# Mutating a nanobody against a TerB family tellurite resistance protein

The target was a TerB family tellurite resistance protein from Myxococcales.

Target sequence: MSNDNSLVDALAFLYVTFGQATDGTLTADEMRTLAEKLGKRAPELSLEQLGQVLRSTVTAYKGVGSREEKIERAQQHAAVLRDSVDEGMRQAIINDLSAIAAADGEVSDQEQAFIARTAQTLGVALPS

Starting nanobody, numbered sequentially along the chain: QVQLVESGGGSAQPGGSLRLSCAVSGSSFLTYTMGWFRQAPGKQRELVARINIGTGITNYADSVKGRFTISRDNGWNTVYLQSNSLKPEDSAVYYCNVKVLRLEDLGPEDYWGQGTQVTVSS

Every structure and outcome described here was computed, and none rests on a binding measurement.

## Round 1: G107E

The first mutation replaced G107, in the binder's CDR3, with glutamate. The glycine had only grazed target R55. The variant ranked better than the starting design and became the incumbent.

E107 lay against R55 and formed a salt bridge with it. The gain probably came from putting a negative charge within reach of the arginine, where glycine had offered no side chain.

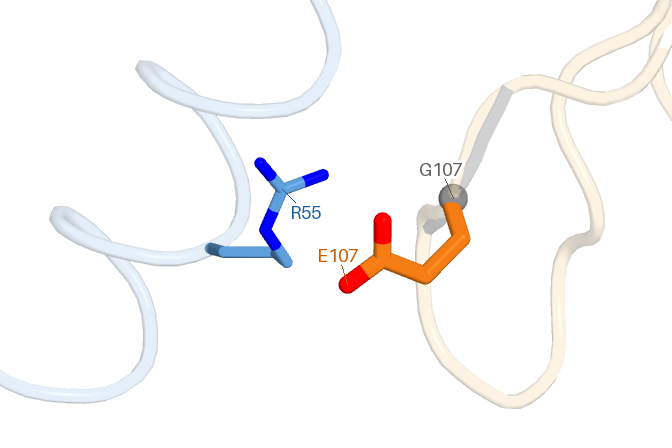
G107E beside target R55, with the old side chain in gray, the new one in orange and the target in blue. Only one of the repeated predictions is pictured each time, with dashes for its possible hydrogen bonds; the text follows the consensus of the predictions, so the two can differ.

## Round 2: P108F

Next along CDR3, P108 rested against target L47 and E48. With phenylalanine in its place, the design ranked far worse, and the incumbent stayed.

The variant could not be placed on the target with confidence, so there were no new contacts to interpret. Proline restricts the backbone, and losing it may have loosened the loop. The large ring may also have been hard to accommodate.

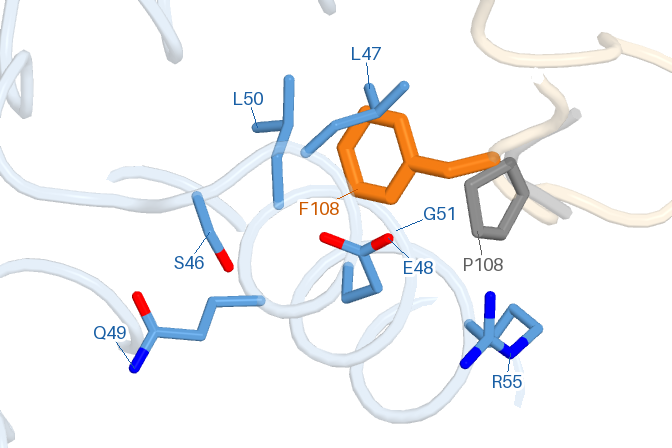
P108F overlaid on the earlier design's pose, near target residues S46 to G51 and R55.

## Round 3: Y32E

In CDR1, binder Y32 hydrogen-bonded to the backbone of target L45 and touched L47 and L50. It was mutated to glutamate. The result ranked far worse and was dropped.

No reliable binding mode emerged. Glutamate is shorter than tyrosine and lacks its ring, and a charged group was probably a poor neighbour for the target's leucines.

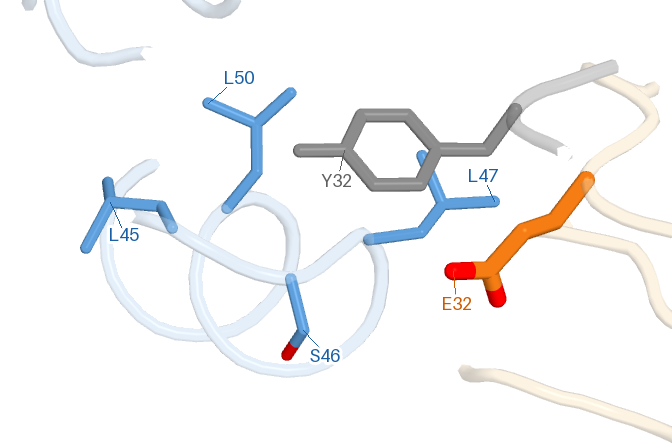
Y32E with target L45, S46, L47 and L50.

## Round 4: L30E

Binder L30, also in CDR1, lay across R32, A35 and E36 on a target helix. Changing it to glutamate gave a design that ranked far worse than the incumbent, which was retained.

The predicted placement was uncertain. Although target R32 might have offered a charge partner, an acid here would also sit near E36 and give up the nonpolar contact with A35. Those costs plausibly dominated.

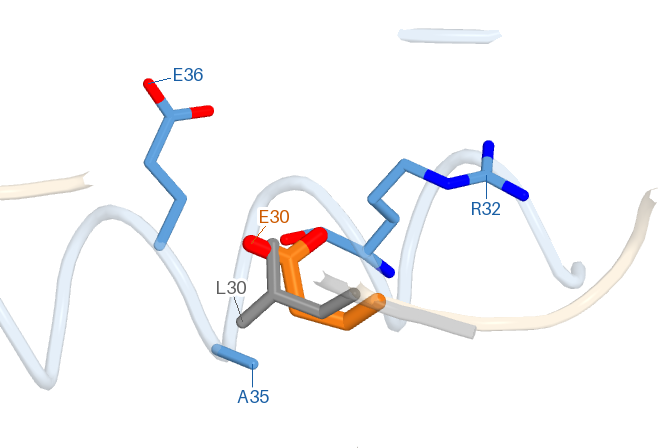
L30E with target R32, A35 and E36.

## Round 5: Y32K

This round put lysine in place of binder Y32, the tyrosine that bonded to the target's L45 backbone and touched L47 and L50. It ranked worse, so the tyrosine stayed.

K32 kept the hydrogen bond and the L47 contact but no longer reached L50. Elsewhere, binder L30 picked up target L47, and binder K99 picked up L47 and E48. Binder F29 lost its backbone hydrogen bond to target R32, and binder P108 lost L47.

Lysine can donate a hydrogen bond and has a longer nonpolar stem than glutamate, which may explain its smaller penalty. Neither seemed to replace the broad surface of the ring.

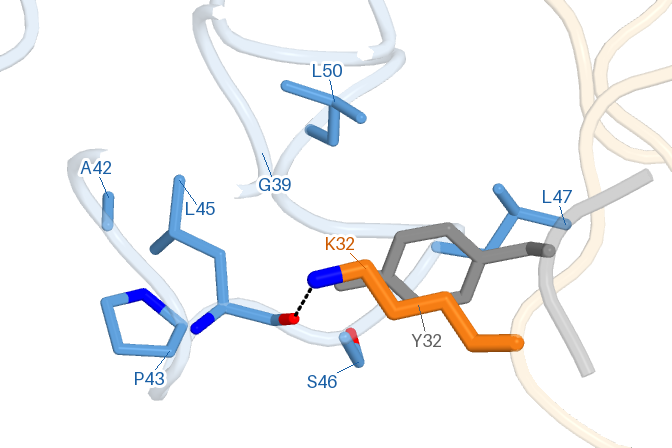
Y32K with target G39, A42, P43, L45, S46, L47 and L50.

## Round 6: L106R

In CDR3, L106 nestled against target M31, L54 and R55, with a backbone hydrogen bond to R55. Arginine at this position ranked far worse and was not kept.

The modelled complex was too uncertain to read. A likely cause was the arrival of a long, positive side chain on a largely hydrophobic patch, next to the target's own positive R55.

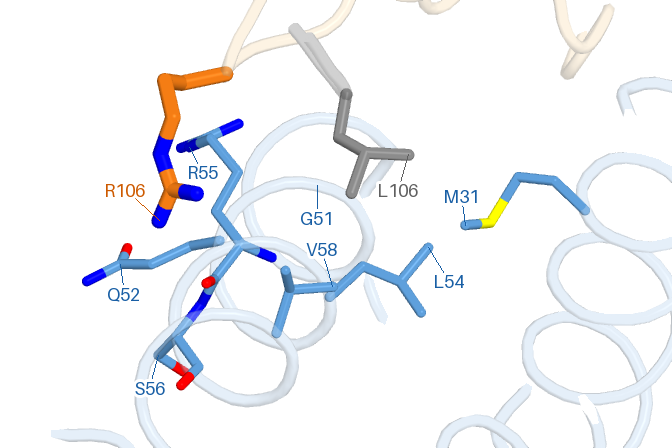
L106R overlaid on the earlier design's pose, with target residues including M31, L54, R55 and V58.

## Round 7: L101F

Binder L101, a CDR3 residue in contact with target L47, was changed to phenylalanine. The design ranked far worse, leaving the incumbent in place.

The prediction gave no dependable arrangement of the two proteins. Since both residues are hydrophobic, shape was the likelier problem: a rigid ring may not have fitted the space that leucine occupied.

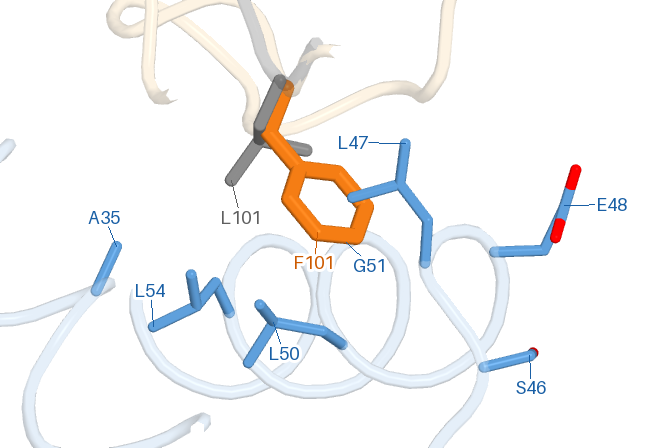
L101F overlaid on the earlier design's pose, with target residues including L47, L50, G51 and L54.

## Round 8: L103G

The CDR3 residue L103 covered target A28, M31 and R32. Its mutation to glycine ranked far worse and was discarded.

This variant had no trustworthy position on the target. Removing the side chain presumably left that stretch of helix uncovered, and glycine may also have made the loop more flexible.

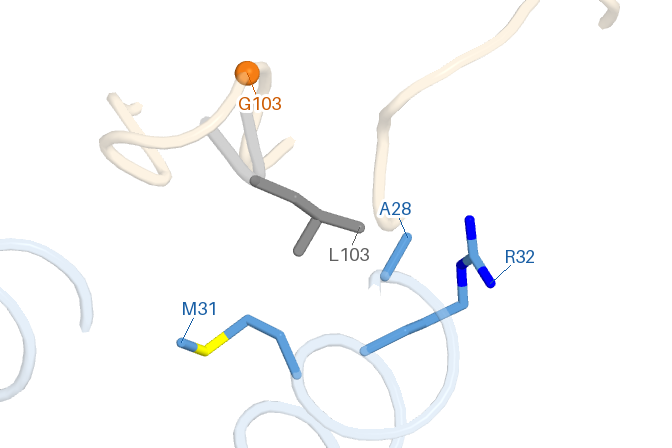
L103G overlaid on the earlier design's pose, with target A28, M31 and R32.

## Round 9: L106V

Valine was tried in place of binder L106, which touched target M31, L54 and R55 and made a backbone hydrogen bond to R55. The incumbent held, as the variant ranked far worse.

Its docking was again uncertain. Valine is nonpolar, but it is shorter than leucine and branches closer to the backbone. Together with the arginine result, this suggested that the site needed leucine's reach and shape as well as its hydrophobicity.

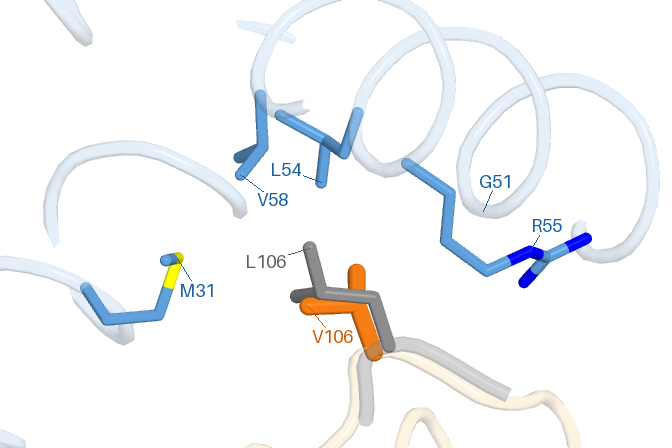
L106V with target M31, G51, L54, R55 and V58.

## Round 10: N52R

In CDR2, N52 made no consistent contact with the target. Mutated to arginine, it gave a design that ranked better and took over as the incumbent, now carrying G107E and N52R.

R52 hydrogen-bonded to the backbone of target G39 and P43 and leaned against P43, where a helix gives way to a loop. Arginine is long and rich in hydrogen-bond donors, so it probably reached backbone carbonyls that were too distant for asparagine.

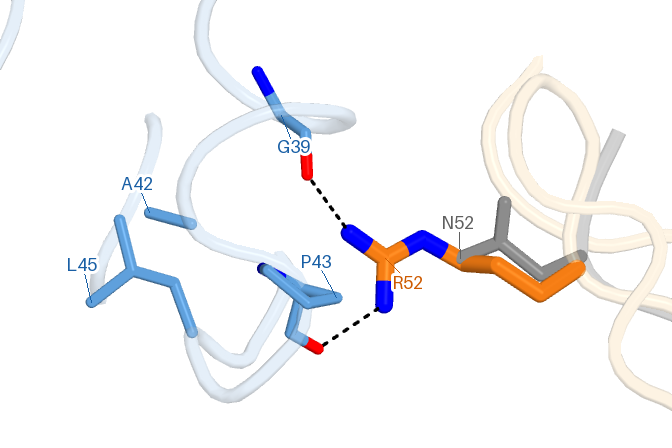
N52R with target G39, A42, P43 and L45.

## Round 11: P108V

Binder P108, still against target L47 and E48, was this time replaced by valine. The variant ranked far worse than the new incumbent, and proline was retained.

V108 touched the same residues. Binder K99 gained contact with target L47 and a salt bridge to E48, while binder Y32 lost target S46 and L50. These shifts did not readily explain so large a drop. With both valine and phenylalanine faring badly, proline's hold on the loop conformation was the more plausible explanation.

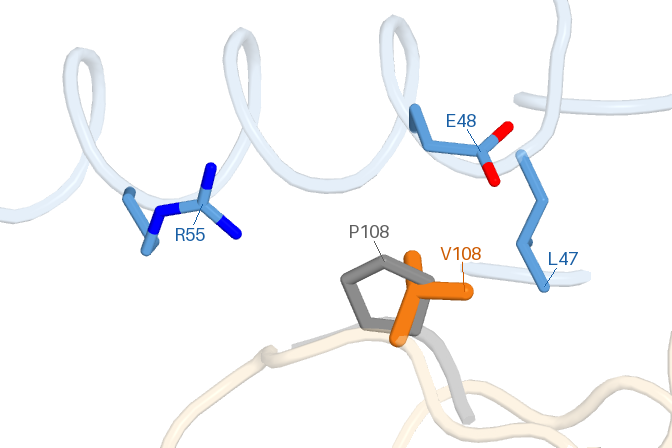
P108V with target L47, E48 and R55.

## Round 12: K99F

Binder K99, in CDR3, only brushed target L47. Phenylalanine there ranked worse and was not carried forward.

F99 made contact with L47 and E48, but binder R52 lost its hydrogen bond to the target's G39 backbone. The ring may have nudged the binder out of position, and it also removed a positive charge near the acidic E48.

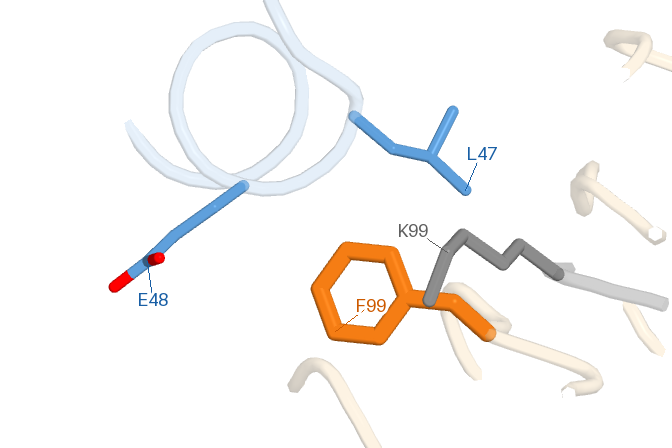
K99F with target L47 and E48.

## Round 13: L103E

In the incumbent, binder L103 sat against target M31 and R32. The design with glutamate at this position ranked far worse, so leucine remained.

No well-defined complex was predicted. Any attraction to target R32 apparently failed to make up for a charge beside M31. As with glycine, the loss of hydrophobic cover was the likely cause.

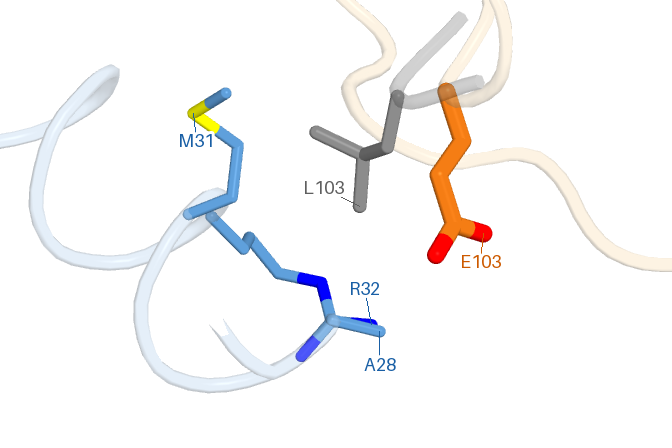
L103E with target A28, M31 and R32.

## Round 14: F29L

Binder F29, in CDR1, met the target through a backbone hydrogen bond to R32. Swapping it for leucine ranked worse, and the incumbent was unchanged.

L29 kept that bond, so the contacts did not explain the result. The phenylalanine ring may have supported CDR1 from within the nanobody.

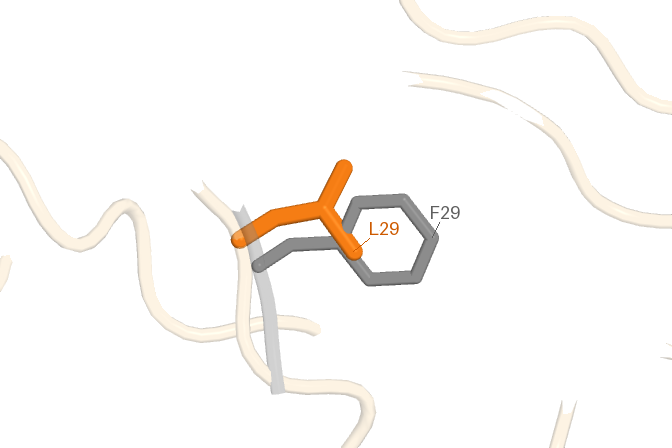
F29L, with no target residue close enough to be drawn.

## Round 15: L30F

Binder L30, lying across target R32, A35 and E36, was mutated to phenylalanine. This design ranked better and became the incumbent.

F30 touched the same residues, so no new partner accounted for the gain. A broad ring may have covered A35 and the nonpolar stems of R32 and E36 more fully. That reading also fitted the poor showing of glutamate here.

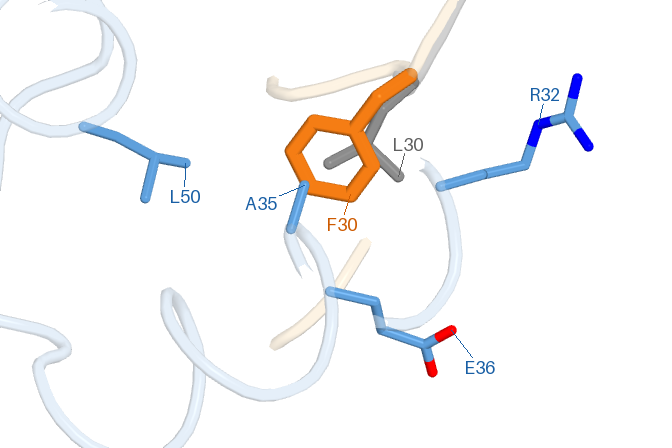
L30F with target R32, A35, E36 and L50.

## The final design

The best design combined G107E, N52R and L30F. It ranked far better than the starting nanobody, and its interface was predicted with confidence.

Final sequence: QVQLVESGGGSAQPGGSLRLSCAVSGSSFFTYTMGWFRQAPGKQRELVARIRIGTGITNYADSVKGRFTISRDNGWNTVYLQSNSLKPEDSAVYYCNVKVLRLEDLEPEDYWGQGTQVTVSS

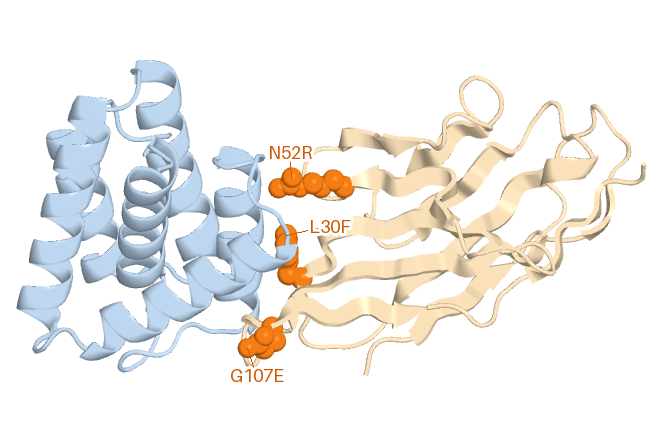
The whole final complex, with the target in pale blue, the binder in pale orange and the side chains that differ from the start as orange spheres.

## What this target wants from a binder

The predictions favored closely fitted nonpolar side chains on the target's helices. In CDR3, binder L101 covered target L47 and G51, L103 covered A28, M31 and R32, and L106 covered M31, L54 and R55. Binder P108 met L47 and probably shaped the loop. Every replacement tried at these positions ranked far worse, including the hydrophobic ones.

In CDR1, the predictions favored aromatic residues: F30 over target R32, A35 and E36, and Y32 against S46 and L47 with a hydrogen bond to the L45 backbone. Phenylalanine was also preferred to leucine at binder position 29.

Added charges helped where the original residue made little or no contact and a polar partner was within reach. Binder E107 paired with target R55, and binder R52 bonded to the backbone of target G39 and P43.

The predictions argued against the charges tried at binder positions 30, 32, 103 and 106, even with a target arginine nearby. They also disfavored shrinking L103 or L106 and putting phenylalanine at 99, 101 or 108.